How does a protein loop get a grip on a helical surface where greasy and polar side chains lie side by side? This site posed that problem: a binder had to cover leucines and aromatic rings while finding partners for the neighboring charges and amides, which are costly to take out of water. The target was a carrier domain-containing protein from Candidatus Kaiserbacteria bacterium, and the binder was a nanobody. All structures and outcomes here were computed rather than measured, and real binding may differ.

The target sequence was: MKSYDEIVSEVKELIALKFNFPLEEIQPSSNISTLAKDSIQLFELLLSFEQYYQMEAAYEDVVQMHTVEDVTKYLAKNKYGVTQ

The starting nanobody was: QVQLQESGGGLVQAGGSLRLSCAASGSTSRILYMGWYRQAPGKEREFVAGILRSGIAAYADSVKGRFTISRDNAKNTVYLQMNSLKPEDTAVYYCAVGERSPYGTNGNVNKDPDYWGQGTQVTVSS

In silico complex, binder last:
């Protein structure tokens, strides 16, 4: 069972790894598309999330998620059944 | 185990089109990612296009606007429509598949697919 804070930490770590971006500069309010260099990085991040969390995100949900916090809340609700 | 069967390669003149197909068989329920890669002689294998079950796709810059990836989830088949072909597109094209990762690891955070096809030759003459 993962806590909300553990999910936040994992999301930041995946972003830092896939974007080659400093982990300490990523905040819950950070806009993910702004951190990416290109659409391939965004695609790779989405793939990594789906592989790591063993889930499929619907297109309609993906287009609504902009920040680290948005992704965290989505995972918390839809994968782990937890809230902040 | 997943087996991949590619088809559709061949010889075509510059400006022409080809459509590649790749059907996945075997234990296909965990397939998440399907993609196309290519390798020209003496070069490293490079990403061409990839697609998720949702239909979300990405392309290498060198093929954007000319190539279209699509998939039929019911048939576990991925396609690559290749238009406006250039001699620089000459390569062996490989179908590849990625499965969902085991819990608790970031082992699939790089782009290495789990299964690969045998490849199909595409040759674009000037």
């Amino acid at each position: 069972m993962k806590s909300y804070d553990e999910i936040v930490s994992e999301v930041k770590e995946l972003i830092a790894l896939k974007f080659n971006f400093p982990l300490e500069e990523i905040q819950p309010s950070s806009n993910i598309s702004t951190l990416a260099k290109d659409s391939i990085q965004l695609f790779e991040l989405l793939l990594s999330f789906e592989q790591y969390y063993q889930m499929e995100a619907a297109y309609e949900d993906v287009v609504q998620m902009h920040t680290v916090e948005d992704v965290t809340k989505y995972l918390a609700k839809n994968k782990y059944g937890v809230t902040q | 185990q997943v087996q991949l069967q590619e088809s559709g390669g061949g010889l075509v003149q510059a400006g022409g089109s080809l459509r590649l197909s790749c059907a996945a068989s075997g234990s296909t329920s965990r397939i998440l990612y399907m993609g196309w890669y290519r390798q020209a002689p003496g070069k490293e294998r490079e990403f061409v296009a990839g697609i998720l079950r949702s239909g979300i796709a990405a392309y290498a810059d060198s093929v954007k606007g000319r190539f279209t990836i699509s998939r039929d989830n019911a048939k576990n088949t991925v396609y690559l429509q290749m238009n406006s072909l250039k001699p620089e597109d000459t390569a062996v094209y490989y179908c590849a598949v990625g499965e969902r990762s085991p819990y608790g690891t970031n082992g699939n955070v790089n782009k290495d697919p789990d299964y690969w096809g045998q490849g199909t030759q595409v040759t674009v003459s000037s």

Residues were numbered sequentially along each chain, without an antibody numbering scheme. In the starting model, the binder's CDR1 and CDR2 loops covered a hydrophobic patch made of target F43, L46, L47, Y59 and V62. Binder R53 and R100 formed salt bridges with target E56, while the CDR3 backbone made hydrogen bonds to target K18, Q51 and Q54. Each trial was built on, and compared with, the best design so far, which I will call the reference.

The first trial changed E to L at position 99, in CDR3. With this replacement, the target was predicted to be held more tightly. Binder E99 had made a backbone hydrogen bond to target Q51, which the leucine only grazed. Elsewhere, binder S101 and V109 gained backbone bonds to target Q51 and S48 respectively, while binder L32 lost its packing against target E50 and Q51. The benefit may therefore have come from the loop settling differently. L99 was carried forward.

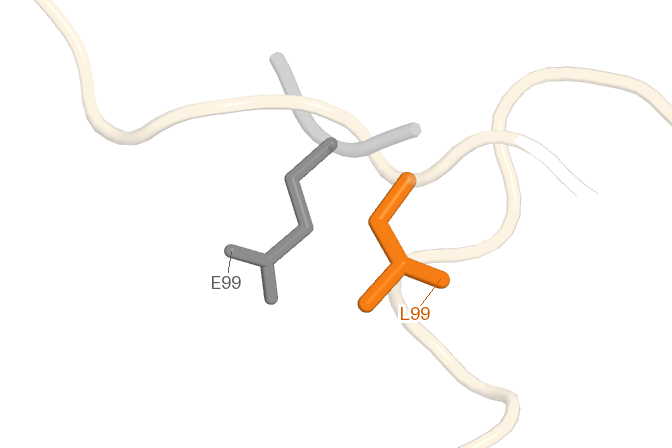
E to L at position 99, with no target residue near enough to draw; in the close-ups, old side chains are gray, new ones orange and target residues blue. In every panel, a dashed line is a polar contact in that particular model; the description keeps to bonds found in a majority of the models.

For the second trial, G to E at position 50 in CDR2, predicted binding was lower. The glycine had lain at the edge of target F43. The glutamate instead packed against target Y52 and hydrogen bonded to it, with the nanobody in a different pose. A charged group may have been hard to accommodate beside the hydrophobic patch. G50 stayed.

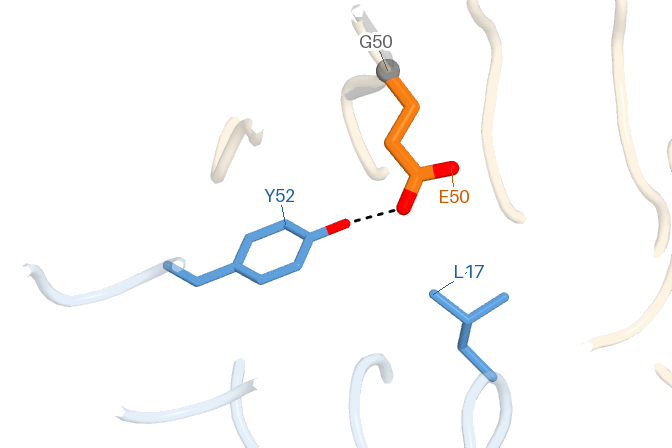
G to E at position 50, with the old binder laid onto the new pose beside target L17 and Y52.

In the third trial, the modelled variant with G to I at position 50 bound far less favorably than the reference. Where glycine had allowed a light touch on target F43, isoleucine left the complex without a reliable pose. Since a nonpolar side chain also fared badly, lack of room was a plausible cause, and the replacement was dropped.

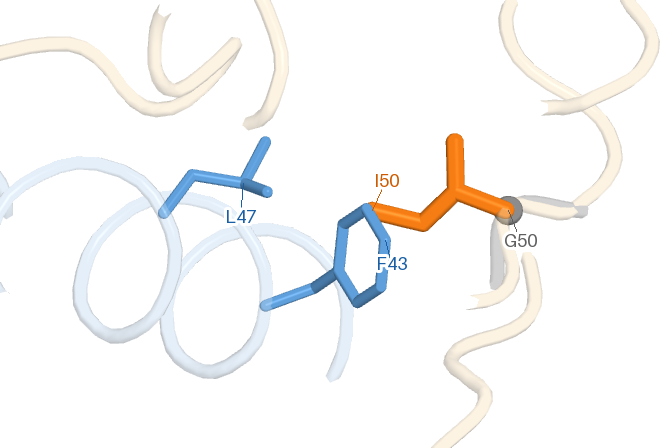
G to I at position 50, laid onto the earlier design's pose near target F43 and L47.

The computed outcome of the fourth trial, I to V at position 56 in CDR2, was no real change in binding. Both side chains nestled against target L46, Y59 and V62, so the extra carbon of isoleucine appeared dispensable. The reference kept I56.

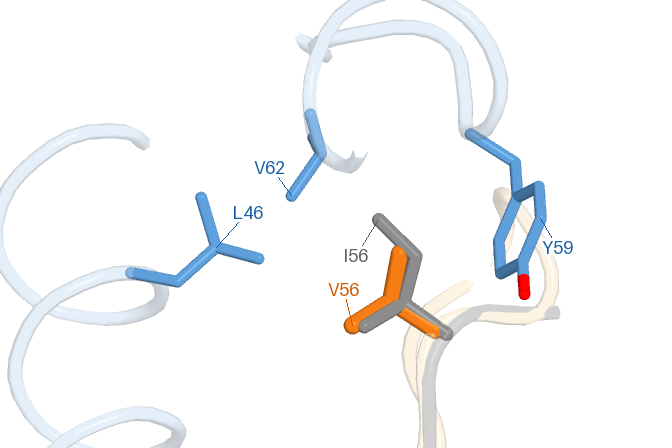
I to V at position 56, with target L46, Y59 and V62.

With A to T at position 57, the fifth trial, the target was expected to be held about as tightly as before. This CDR2 residue only brushed target F43 in either form, which suggested that the added hydroxyl and methyl groups had little to do at the interface. The alanine remained.

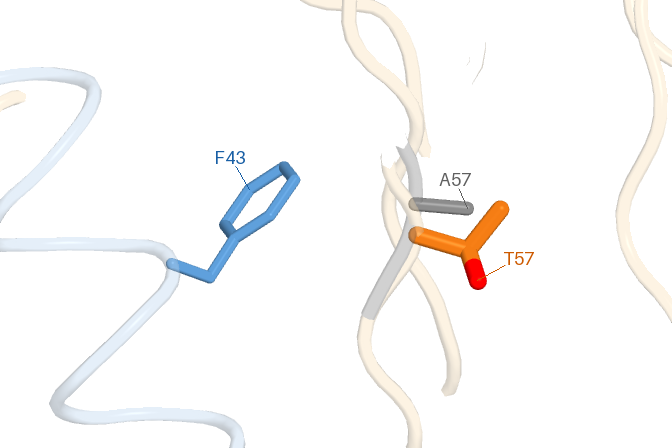
A to T at position 57, with target F43.

For N to T at position 110 in CDR3, the sixth trial, predicted binding was far lower. The asparagine had made only glancing contact with target K18, yet the threonine variant could not be placed with confidence. That contact did not explain so large a loss. Asparagine can adopt backbone angles that threonine disfavors, so loop shape was one possibility. N110 was retained.

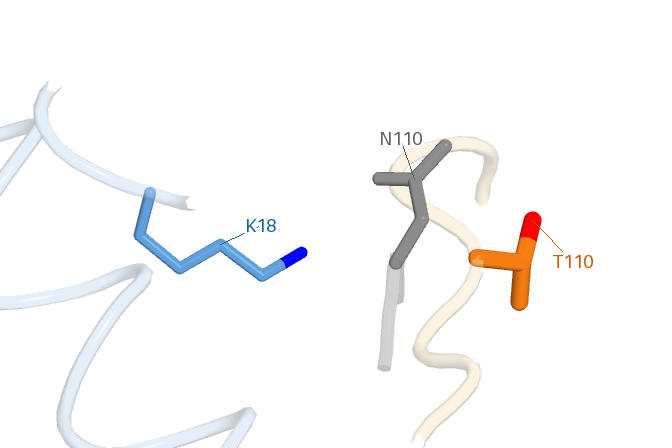
N to T at position 110, with target K18.

In simulations of the seventh trial, the variant with A to L at position 58 in CDR2 was predicted to bind far less favorably than the reference. The alanine's methyl group had rested against target F43, and with leucine no dependable pose emerged. Leucine ordinarily suits an aromatic neighbor, but here the space was probably already filled. The replacement was set aside.

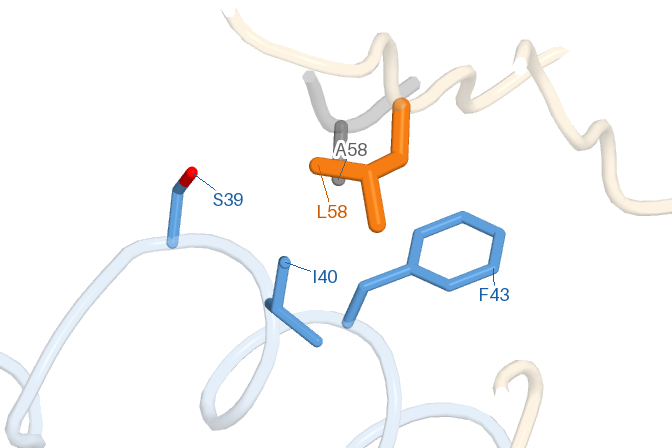
A to L at position 58, with target S39, I40 and F43.

The eighth trial combined A to I at position 58 with N to E at position 110, and its predicted outcome was a large loss of binding. The original residues had packed against target F43 and skimmed target K18 respectively; the variant's placement was too uncertain to assign contacts. Both positions had already proved sensitive, so either replacement could have been responsible, and neither was kept.

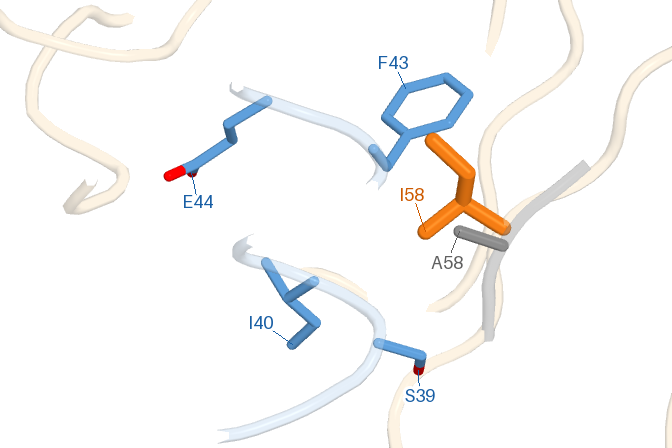
A to I at position 58, laid onto the earlier design's pose near target S39, I40, F43 and E44.

The ninth trial paired S to Y at position 54, in CDR2, with R to G at position 100, in CDR3. With both adopted, the target was predicted to be held more weakly. The serine had scarcely reached target A57 and Y59, whereas the tyrosine lay against target E50 and Y59 and hydrogen bonded to E50. Glycine, however, gave up everything the arginine had supplied: a hydrogen bond to the backbone of target E50, packing against Q54 and the salt bridge to E56. The pose shifted too, bringing binder V109 onto target F43 and taking binder I56 off target Y59, among other changes. Losing the arginine may have outweighed the new aromatic contacts, but the replacements were not tested apart. The reference stood.

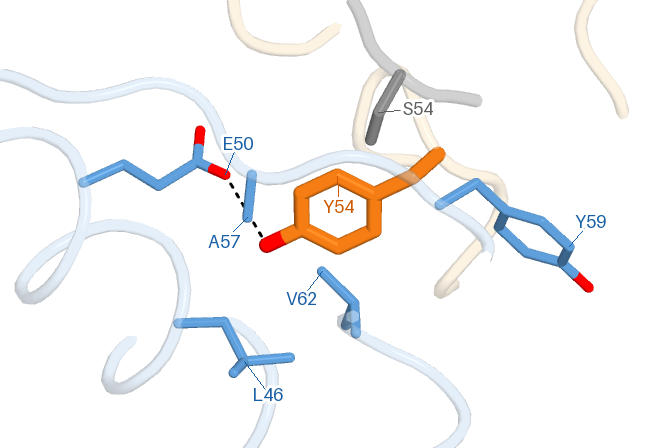
S to Y at position 54, with target L46, E50, A57, Y59 and V62.

For the tenth trial, S to T at position 101 in CDR3, computed binding was higher. Threonine preserved the serine's backbone hydrogen bonds to target Q51 and Q54 and added a further hydrogen bond to Q51. Both residues carry a hydroxyl, so the extra methyl group may have helped to aim it at the glutamine's amide. T101 joined the reference.

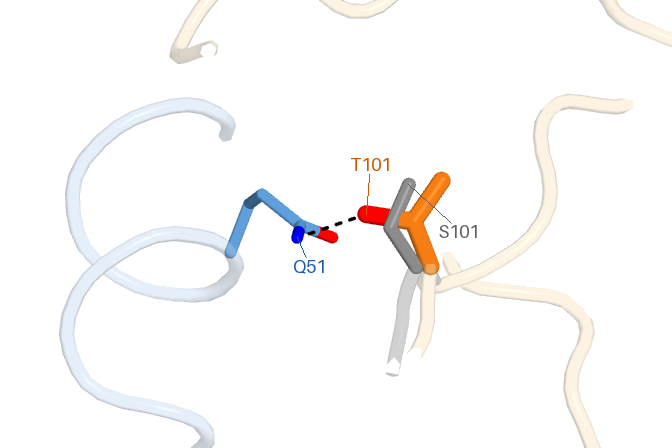
S to T at position 101, with target Q51.

In the eleventh trial, the modelled variant with I to V at position 51 in CDR2 bound about as favorably as the reference. Neither side chain had more than marginal contact with target F43, so there was apparently little to gain or lose. I51 stayed.

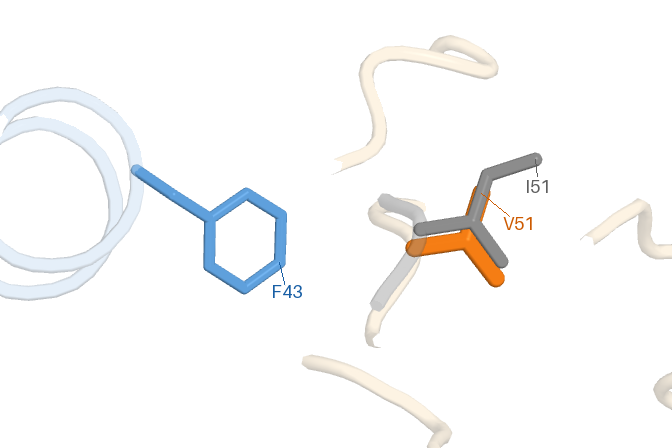
I to V at position 51, with target F43.

The predicted outcome of the twelfth trial, T to R at position 101, was a loss of binding. The backbone bonds to target Q51 and Q54 survived, but arginine merely leaned against Q51 where threonine had made its additional hydrogen bond. Binder Y59 also lost a backbone bond to target S39. This supported the idea that a short, well-oriented hydroxyl suited the position, and T101 was kept.

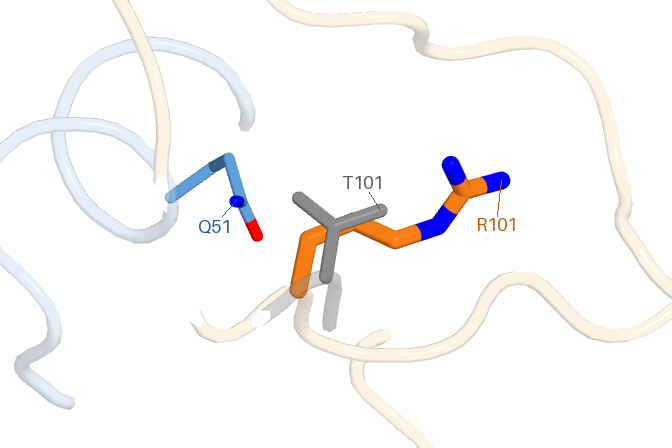
T to R at position 101, with target Q51.

With G to V at position 107 in CDR3, the thirteenth trial, the target was predicted to be held far more tightly. Glycine had made no lasting contact. Valine packed against target L47 and S48 and formed backbone hydrogen bonds to K18 and S48. Around it, binder T105 reached target L14, binder L52 met target E50, and binder R100 regained its salt bridge to target E56, although backbone bonds from binder Y59 to target S39 and from binder T101 to target Q54 were lost. A side chain here probably both restrained a flexible loop and covered nonpolar surface. V107 was carried forward.

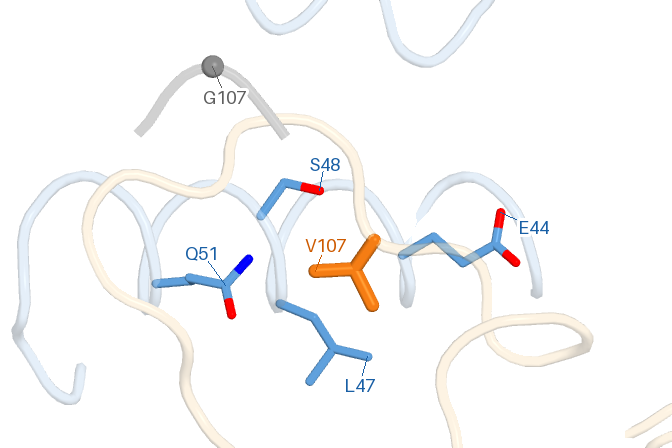
G to V at position 107, with the old binder laid onto the new pose beside target E44, L47, S48 and Q51.

For Y to F at position 33 in CDR1, the fourteenth trial, predicted binding was steady. Either ring sat against target L47, suggesting that the tyrosine's hydroxyl contributed little. The reference was unchanged.

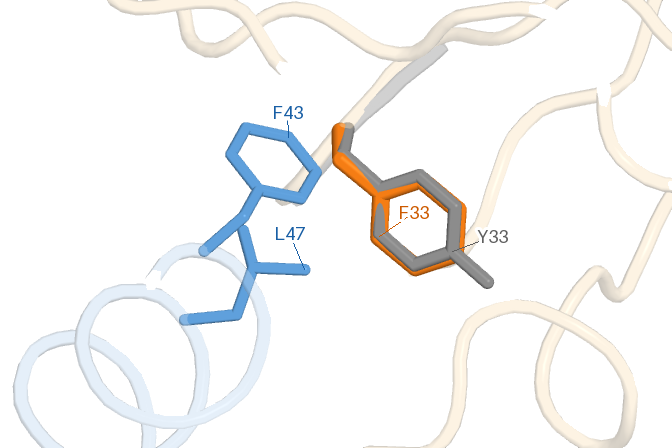
Y to F at position 33, with target F43 and L47.

The fifteenth trial joined Y to F at position 33 with L to V at position 52, in CDR2, and in simulations this variant was predicted to bind more favorably than the reference. Binder F33 still rested on target L47. The leucine had contacted target F43, L46, L47 and E50, whereas valine confined itself to F43 and L46. Meanwhile binder R53 gained packing against target E56, binder S54 met target A58, and binder T101 recovered its backbone bond to target Q54. Because F33 alone had been neutral, the gain pointed to the valine, at least alongside F33. Perhaps the shorter side chain let its neighbors approach more closely. Both replacements were kept.

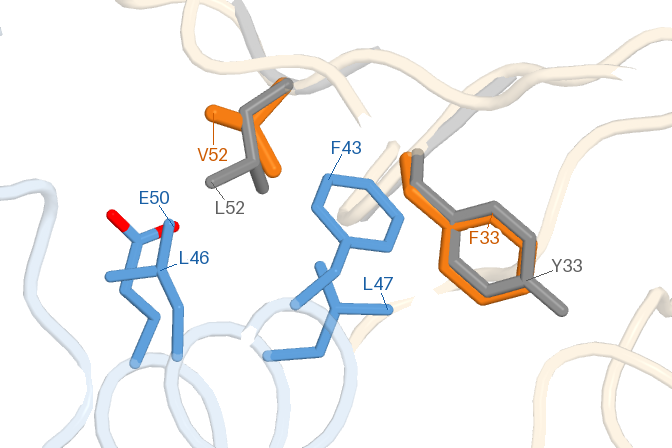
L to V at position 52 and Y to F at position 33, with target F43, L46, L47 and E50.

The computed outcome of the sixteenth trial, V to Y at position 107, was no real change in binding. Tyrosine kept the backbone bonds to target K18 and S48 and the packing against L47, but no longer packed against S48 or Q51. Binder F33 picked up target F43, while binder L32 let go of target Q51. What valine and tyrosine shared, and glycine lacked, seemed to matter more than their difference in size. V107 remained.

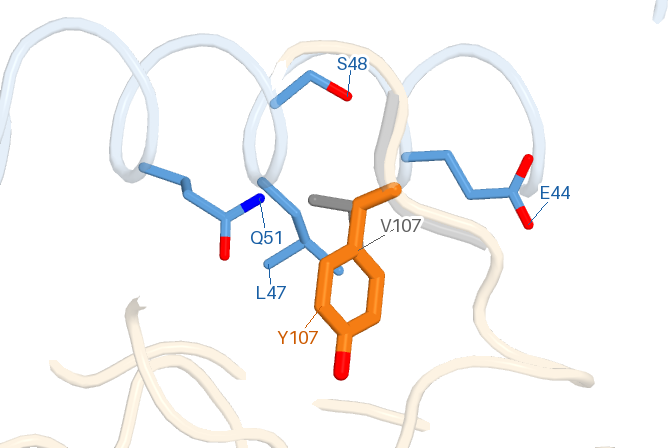
V to Y at position 107, with target E44, L47, S48 and Q51.

The seventeenth trial changed N to Q at position 106 and V to K at position 109, both in CDR3. With this pair, the target was expected to be held far more weakly. By this stage, binder N106 lay against target L17 and K18 and hydrogen bonded to K18, while binder V109 packed against target F43 and E44 with a backbone bond to E44. In the variant, glutamine contacted only target Q51, and lysine found no stable partner. Binder L32, T105 and V107 also lost packing against target Q51, L14 and L47 respectively. The loop's fit appeared broadly disturbed, though neither replacement could be singled out. Both were discarded.

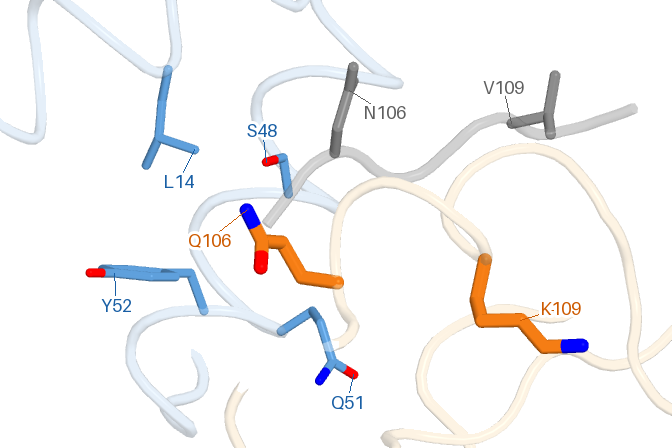
N to Q at position 106 and V to K at position 109, with the old binder laid onto the new pose beside target L14, S48, Q51 and Y52.

For the eighteenth trial, G to L at position 50 in CDR2 together with P to F at position 102 in CDR3, predicted binding was lower. Leucine packed against target F43, which glycine had hardly touched, and binder I56 reached that ring as well. Phenylalanine, like proline before it, only grazed target Q54. These contacts did not account for the loss; crowding at position 50 or the removal of proline's rigidity might have contributed. Neither replacement was adopted.

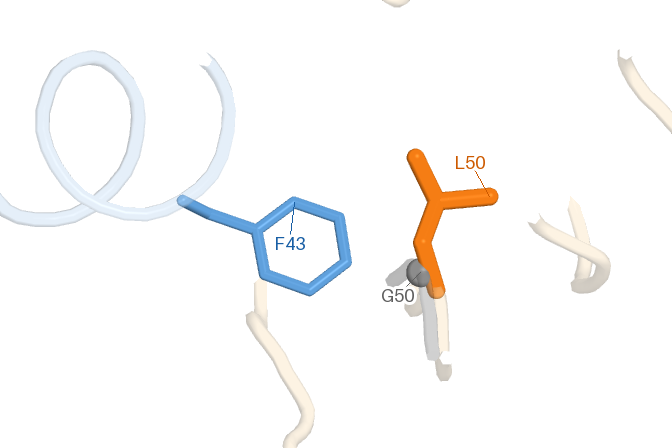
G to L at position 50, with target F43.

The best design overall was therefore the one from the fifteenth trial, predicted to bind far better than the start and modelled with a confident interface. It carried Y to F at position 33, L to V at position 52, E to L at position 99, S to T at position 101 and G to V at position 107.

Its sequence was: QVQLQESGGGLVQAGGSLRLSCAASGSTSRILFMGWYRQAPGKEREFVAGIVRSGIAAYADSVKGRFTISRDNAKNTVYLQMNSLKPEDTAVYYCAVGLRTPYGTNVNVNKDPDYWGQGTQVTVSS

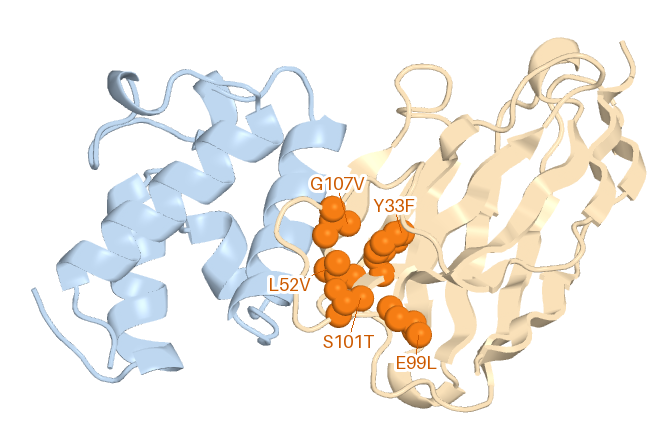
The whole final complex, with the target pale blue, the binder pale orange and the side chains that differ from the start as orange spheres.

So what did this target want from a binder? Over its hydrophobic patch, the predictions favored nonpolar side chains of fitting size: an aromatic ring at binder position 33 against target L47, valine at 52 against target F43 and L46, isoleucine or valine at 56 against target L46, Y59 and V62, and alanine at 58 against target F43. At the polar rim, the favored designs kept binder R53 and R100 paired with target E56, had leucine rather than glutamate at 99, and offered threonine at 101 to target Q51. Further along CDR3, they had valine or tyrosine at 107, covering target L47 with the backbone bonded to target K18 and S48, and they retained binder N106, V109 and N110.

The predictions argued against enlarging binder G50 or A58, putting arginine at 101 or threonine at 110, and leaving glycine at 107. The cautions against replacing binder R100, N106 and V109 were less specific, since they came from paired replacements. Near target F43 in particular, the models favored keeping the binder's CDR2 side chains small, even where a larger one offered more contact.